# Designing a minibinder against a winged helix-turn-helix regulator

The target is a winged helix-turn-helix transcriptional regulator from Alphaproteobacteria, possibly one domain of the full protein. Its binding site is largely helical, with hydrophobic patches bordered by charged side chains.

Target sequence: MRKSFDRYVADFGVTRSLWSLIAVVARRPGTTQRAIAEALEMSEASAGRLVDRLVAEGLLERREREDDRRARAVYLTPKADPLLEQMANMARQREEWMFRGMTEEELEQLRALLEKLHTNLNPGSMNSSAEAS

Starting 71-residue minibinder: QNLTAEEFDKLFEEVKRANRNSKTSSIKFDILLELVYLSYRAARENGEDPEEPQELLFAYKDAISIYDALQ

Backbone model:
Amino acid sequence: MRKSFDRYVADFGVTRSLWSLIAVVARRPGTTQRAIAEALEMSEASAGRLVDRLVAEGLLERREREDDRRARAVYLTPKADPLLEQMANMARQREEWMFRGMTEEELEQLRALLEKLHTNLNPGSMNSSAEAS
Amino acid sequence: QNLTAEEFDKLFEEVKRANRNSKTSSIKFDILLELVYLSYRAARENGEDPEEPQELLFAYKDAISIYDALQ
Repeated sequence: MRKSFDRYVADFGVTRSLWSLIAVVARRPGTTQRAIAEALEMSEASAGRLVDRLVAEGLLERREREDDRRARAVYLTPKADPLLEQMANMARQREEWMFRGMTEEELEQLRALLEKLHTNLNPGSMNSSAEAS
Repeated sequence: QNLTAEEFDKLFEEVKRANRNSKTSSIKFDILLELVYLSYRAARENGEDPEEPQELLFAYKDAISIYDALQ
């Protein structure tokens, strides 16, 4: 089961942990290793090793924070841009394959039907009609 | 490792909102998120481990962040 995501990223030589770390820094440029560790639910030591590896590869850099010289801010470098594009394209390829042959109208109909189904499975708990399920 | 149902619902709504607010908002992504929700509900209701739908939800959150960073 965990293998489906790992297989998804393995073609690019990127582990799931590296993928998620890059995404966290992309979402929050200038974040700290402590914040990265919290977001990824790992120890600061483990997050630090991943950051060190990406800094050594030139994909991340650390800068001193003005408020605390011990808490360095982590940033993506421009060298990471091709990797970010590869990661985005990987996600798009699965999306395009799954929905191949569907029109925009069919996609909108599917989206609307799924939204109705979701609502039926999760009606407001204060509504008496929820008891029927 | 596993989120509670409440934690999953909170994360799911966060990711749905992020997709809608993204400059690269995608109807296909919206559909995929709903399929993940159904997979999660099916696993929980059958007493099965919901690890895979949870991991997919995290992966979609990461994908949206990467799309937005490329803008």

Initially, binder helix 2 lay along the target's F99 to L121 stretch, while helix 3 covered target W19, A23 and L84 to A88. Each design mutated the current lead, at first this starting binder, and was compared with it. All structures and binding effects here are model predictions, not experimental observations.

## 1. K61Q/A63T

With K61Q/A63T, the modelled interface improved. In binder helix 3, K61 had placed a positive charge near target R27, whereas neutral glutamine rested against that arginine. Binder T63 remained peripheral, grazing target W19 and A91. Relief of repulsion is a plausible explanation, although the mutations were not separated. This design became the current lead.

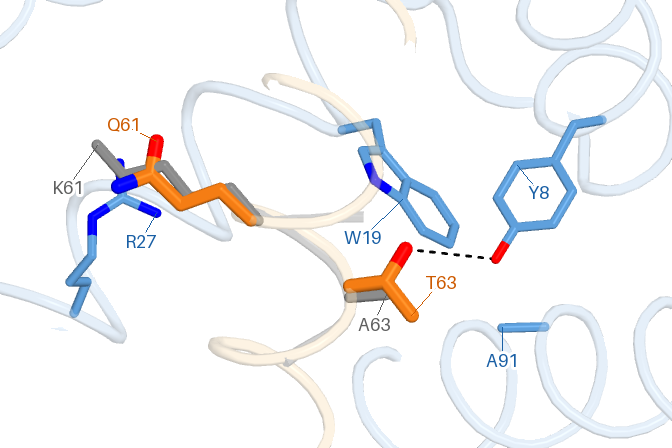
K61Q/A63T beside target W19, R27 and A91, with old side chains gray, new ones orange and target residues blue. Here and below, any dashes link polar atoms that lie close in one sampled model; a bond that most other predictions lack is treated as absent in the text.

## 2. D9H/S65L

D9H/S65L reduced predicted binding. Binder position 9, in helix 1, only brushed target N122 either way. Leucine at 65 kept contact with target A23 and R27 but could not make serine's hydrogen bond to R27, and binder D62 lost its salt bridge to the same arginine. Disruption of this polar cluster probably contributed.

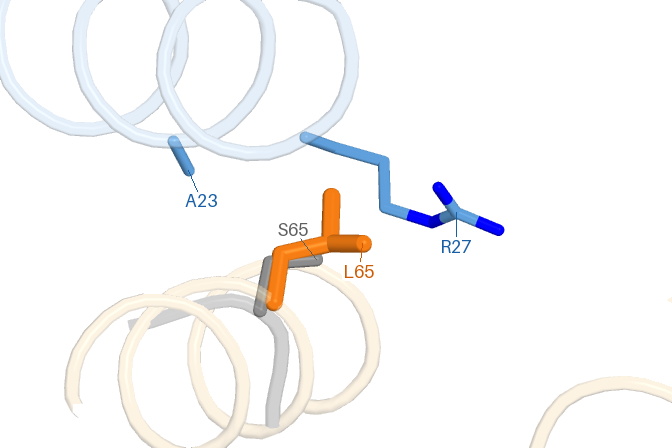
S65L with target A23 and R27.

## 3. E52L/Q61N

Predicted binding was unchanged by E52L/Q61N. Binder position 52 had no stable target contact before or after. The shorter N61 still met target R27 and added a backbone hydrogen bond, suggesting that either neutral amide suits this spot.

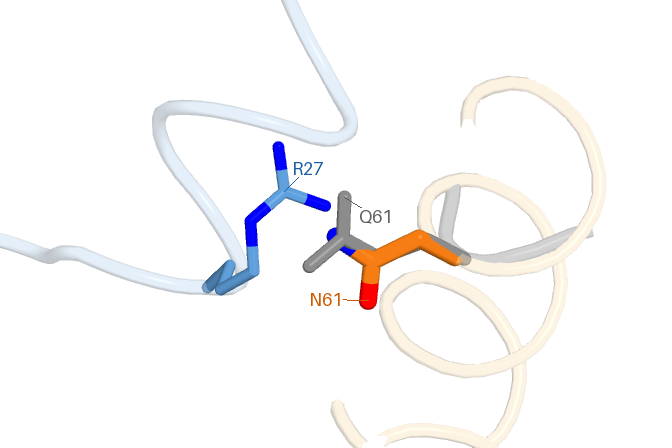
Q61N next to target R27.

## 4. L38M/T63N

L38M/T63N left the modelled interface about as good as the current lead's. In binder helix 2, L38 had touched target L117, and flexible methionine also reached H118 and L121. Binder position 63 stayed marginal. The wider contact brought no evident gain.

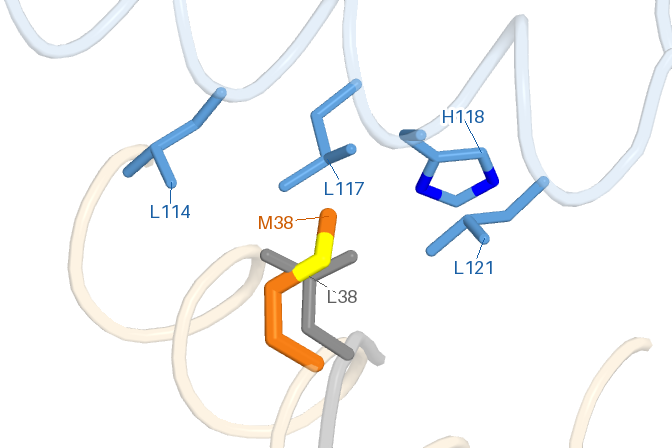
L38M among target L114, L117, H118 and L121.

## 5. A59V/D62M

The modelled interface deteriorated with A59V/D62M. Valine gave binder position 59 new contacts with target F5 and Y8. Methionine at 62 lay against target W19 and A23 but gave up aspartate's hydrogen bond to S20 and salt bridge to R27. Binder S65 also lost its bond to that arginine. The polar losses may have outweighed the added hydrophobic contact.

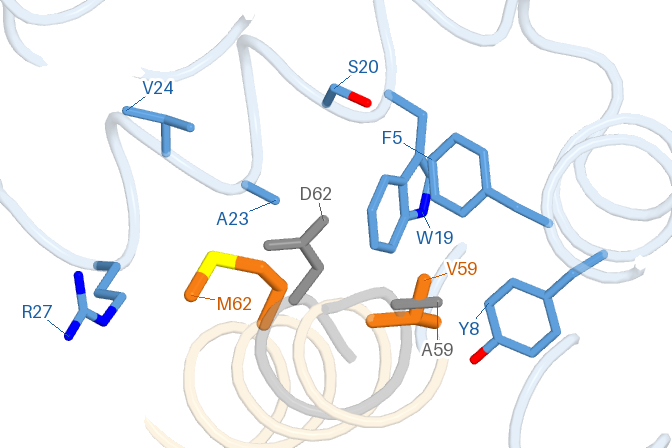
A59V/D62M near target F5, Y8, W19, S20, A23 and R27.

## 6. E13Y/D62L

E13Y/D62L was less likely to bind, by the model. Binder Y13 formed a hydrogen bond with target H118, which glutamate had only skimmed. Binder L62, like methionine, touched target W19 and A23 without bonding to S20 or R27. Both hydrophobic replacements thus accompanied a setback, pointing to a need for aspartate's polar contacts, though neither was tested alone.

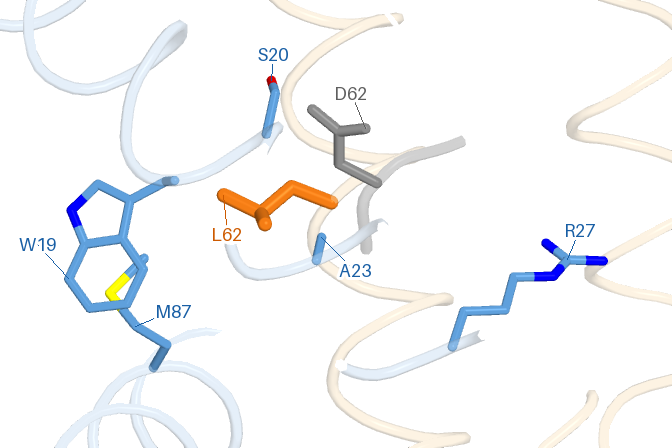
D62L with target W19, S20, A23, R27 and M87.

## 7. T24E/I31L

T24E/I31L was computed to be neutral. Binder loop position 24 went from a glancing contact with target R92 to a salt bridge, while binder K16 lost its bridge to target E115. Binder L31 kept isoleucine's contacts with target F99, L107, L110 and R111, as befits a similar hydrophobic side chain.

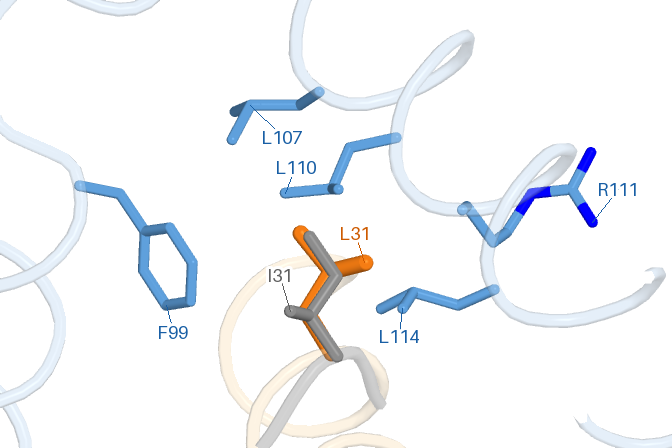
I31L among target F99, L107, L110, R111 and L114.

## 8. D9Q/K28F

After D9Q/K28F, predicted binding stayed level. Binder Q9 lost aspartate's faint contact with target N122. In helix 2, phenylalanine covered target F99 and L107 as lysine had, and added E95. Nonpolar contact, which lysine's long stem can supply, may matter more here than charge.

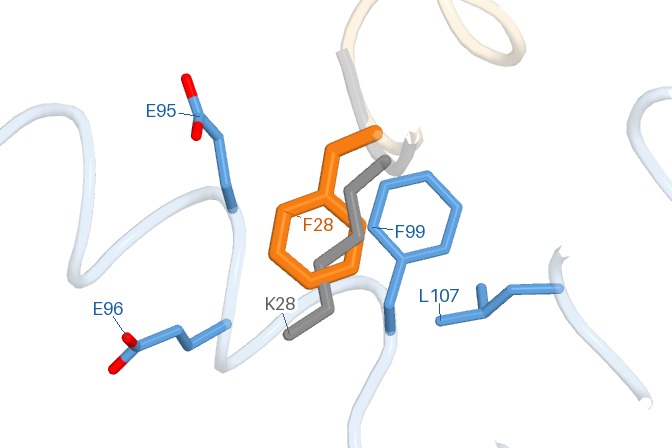
K28F near target E95, E96, F99 and L107.

## 9. D9A/L32E

D9A/L32E made no real difference to predicted binding. Binder A9 had no lasting target contact. In helix 2, E32 retained leucine's contacts with target M98 and F99 and formed a salt bridge with R94, but sat near negatively charged E95. Attraction and repulsion may have cancelled.

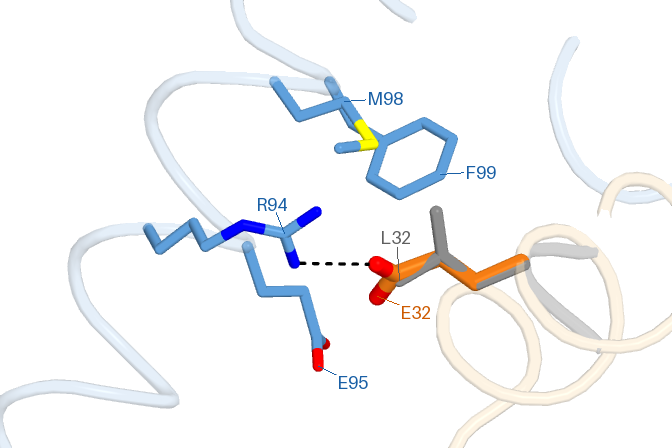
L32E beside target R94, E95, M98 and F99.

## 10. E13D/K28R

The E13D/K28R design was about as likely to bind as the current lead, by the model. Shortening binder position 13 removed its fleeting contacts around target H118. Binder R28 preserved lysine's contacts with target F99 and L107 and reached E104 for a salt bridge, with no apparent benefit.

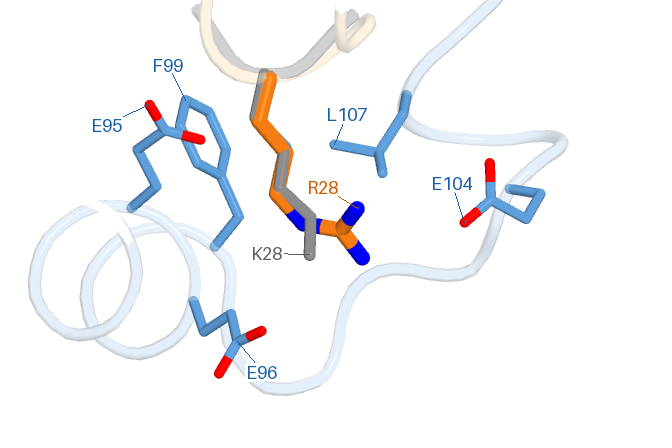
K28R with target E95, E96, F99, E104 and L107.

## 11. Q1S/L32S

Q1S/L32S improved predicted binding. At the binder's N terminus, serine made a backbone hydrogen bond with target E41, which glutamine had merely grazed. Binder S32 largely withdrew from target M98 and F99, while binder S26 gained a hydrogen bond to target E95 and binder I31 reached target L114. The smaller residue may have let helix 2 settle differently, but the contacts do not show which mutation helped. Both were carried into the new current lead.

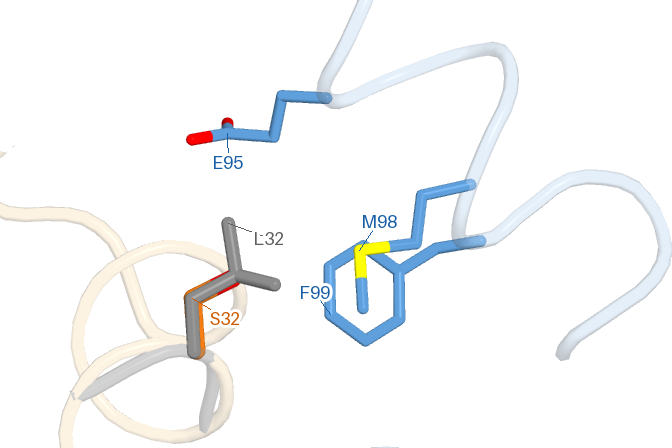
L32S near target E95, M98 and F99.

## 12. Y37A/R41Y

Y37A/R41Y had no clear effect on the modelled interface. In binder helix 2, A37 still touched target H118. Binder Y41 exchanged arginine's hydrogen bond to the target L121 backbone for one to N122, and contacted H118, L121 and N122. The new ring may have compensated for the one removed.

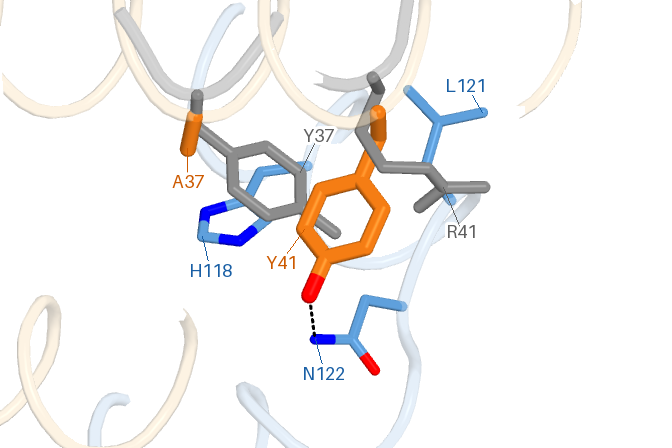
Y37A/R41Y beside target H118, L121 and N122.

## 13. D9E/E34R

Predicted binding held steady with D9E/E34R. Binder E9 only just reached target N122. Reversing the charge at binder position 34 turned repulsion from target E115 into a salt bridge, but introduced repulsion from R111 and removed the hydrogen bond to H118, apparently an even trade.

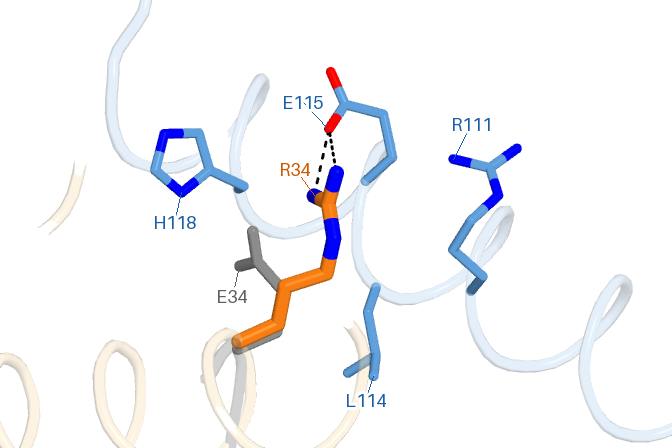
E34R among target R111, L114, E115 and H118.

## 14. K28R/R41Y

By the model, K28R/R41Y was no more or less likely to bind. Binder position 28 switched its salt bridge from target E96 to E104. Binder Y41, now with Y37 present, lost arginine's hydrogen bond and only skimmed target L121 and N122, suggesting that this bond was dispensable.

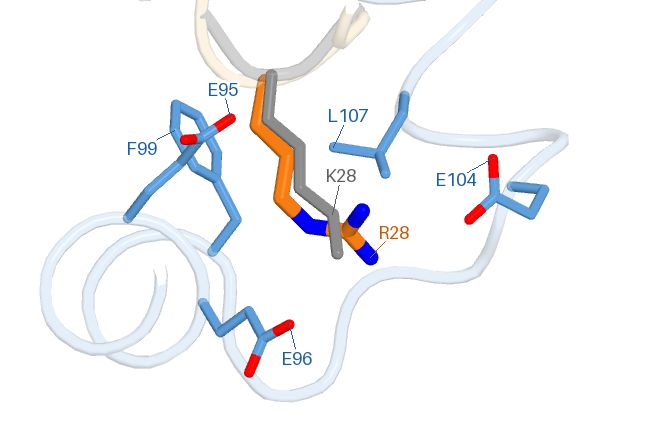
K28R near target E95, E96, F99, E104 and L107.

## 15. S1R/I27H

S1R/I27H was computed to be unfavorable. Binder R1 lost the backbone hydrogen bond to target E41. At the start of helix 2, H27 hydrogen-bonded to target E108 but lost isoleucine's hydrophobic contact with L107. Either loss could explain the result.

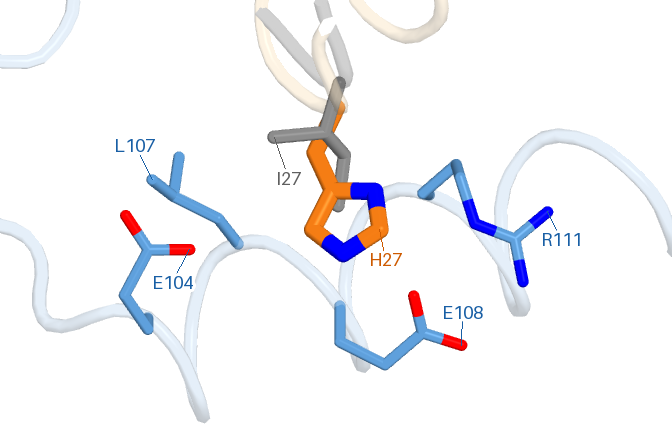
I27H with target E104, L107, E108 and R111.

## 16. K28R/P53A

With K28R/P53A, predicted binding was again unchanged. Binder R28 paired with target E104 in place of E96, and binder position 53 stayed out of the interface. Arginine had now appeared with three different partner mutations without an advantage.

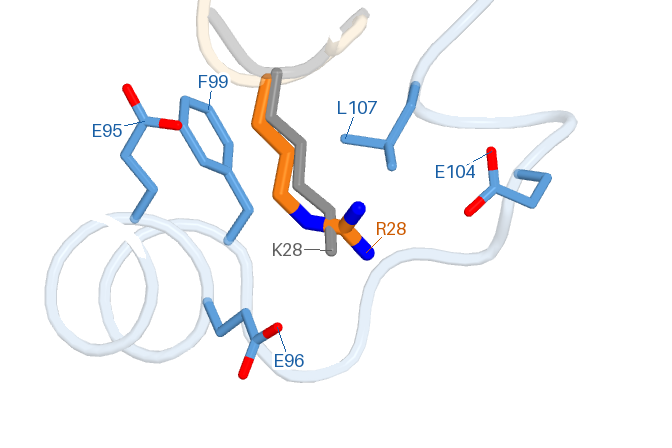
K28R alongside target E95, E96, F99, E104 and L107.

## 17. Y37A/Q61P

The modelled interface deteriorated sharply with Y37A/Q61P. The binder shifted on the target: position 37 left target H118, position 61 left target R27, and binder D62 lost its hydrogen bond to target S20. Proline lacks the backbone NH that a helix needs and may have distorted helix 3. It is the likelier cause, although Y37A was tolerated earlier only alongside R41Y.

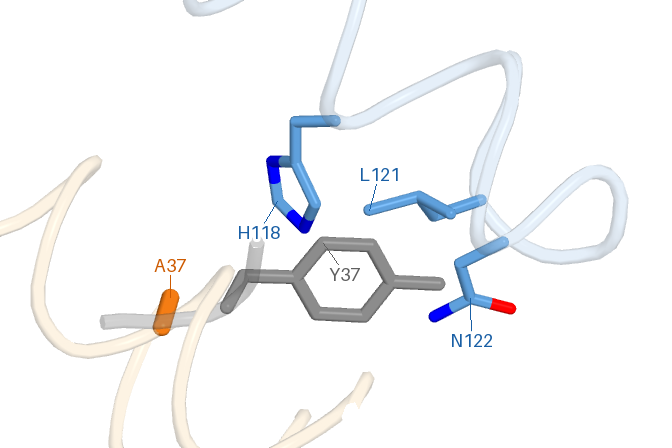
Y37A with target H118, L121 and N122.

## 18. D30E/E34Y

D30E/E34Y was computed to be neither favorable nor unfavorable. In binder helix 2, the longer E30 formed a salt bridge with target R111 but remained near the like charge of E115. Binder Y34 shed its own repulsion from target E115 and lay across L114, E115 and H118, but lost the hydrogen bond to H118. These changes seemingly balanced.

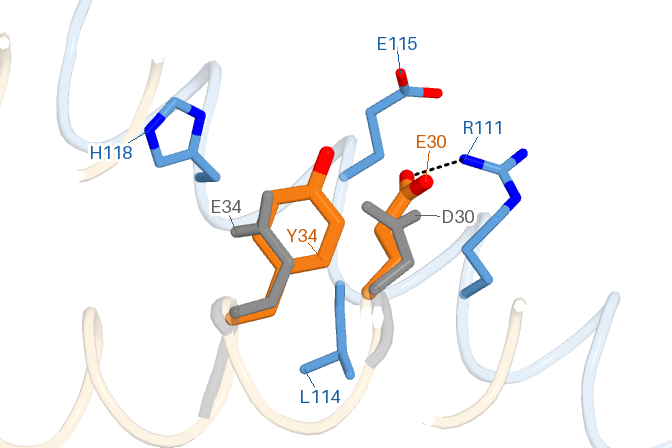
D30E/E34Y near target R111, L114, E115 and H118.

## The final design

Design 11, carrying Q1S/L32S/K61Q/A63T, was the best overall. Its predicted binding was greatly improved over the start, and its interface was modelled with confidence.

Final sequence: SNLTAEEFDKLFEEVKRANRNSKTSSIKFDISLELVYLSYRAARENGEDPEEPQELLFAYQDTISIYDALQ

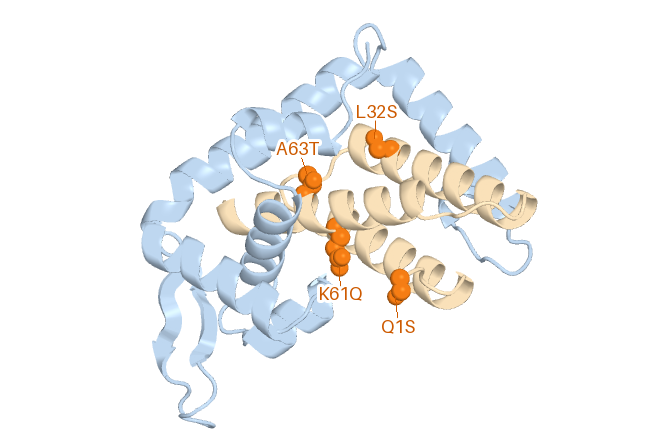
The final complex, with the target pale blue, the binder pale orange and side chains that differ from the start as orange spheres.

## What this target wants

The predictions favor two anchored helices. In binder helix 2, hydrophobic I27, I31 and L35 covered the patch formed by target F99, L107, L110 and L114, with lysine, arginine or phenylalanine fitting at 28. In helix 3, binder I66, Y67 and L70 covered target W19 and L84 to R92, though these positions were never varied.

Around target S20 and R27, the model favors polar partners: a neutral amide at binder position 61, aspartate at 62 and serine at 65. The best design also had serine at 1 and 32, whose separate contributions remain unresolved.

The predictions argue against positive charge beside target R27, hydrophobic replacements at binder 62 or 65, proline at 61 and possibly histidine at 27. Extra salt bridges at the edge of the site brought no clear predicted gain.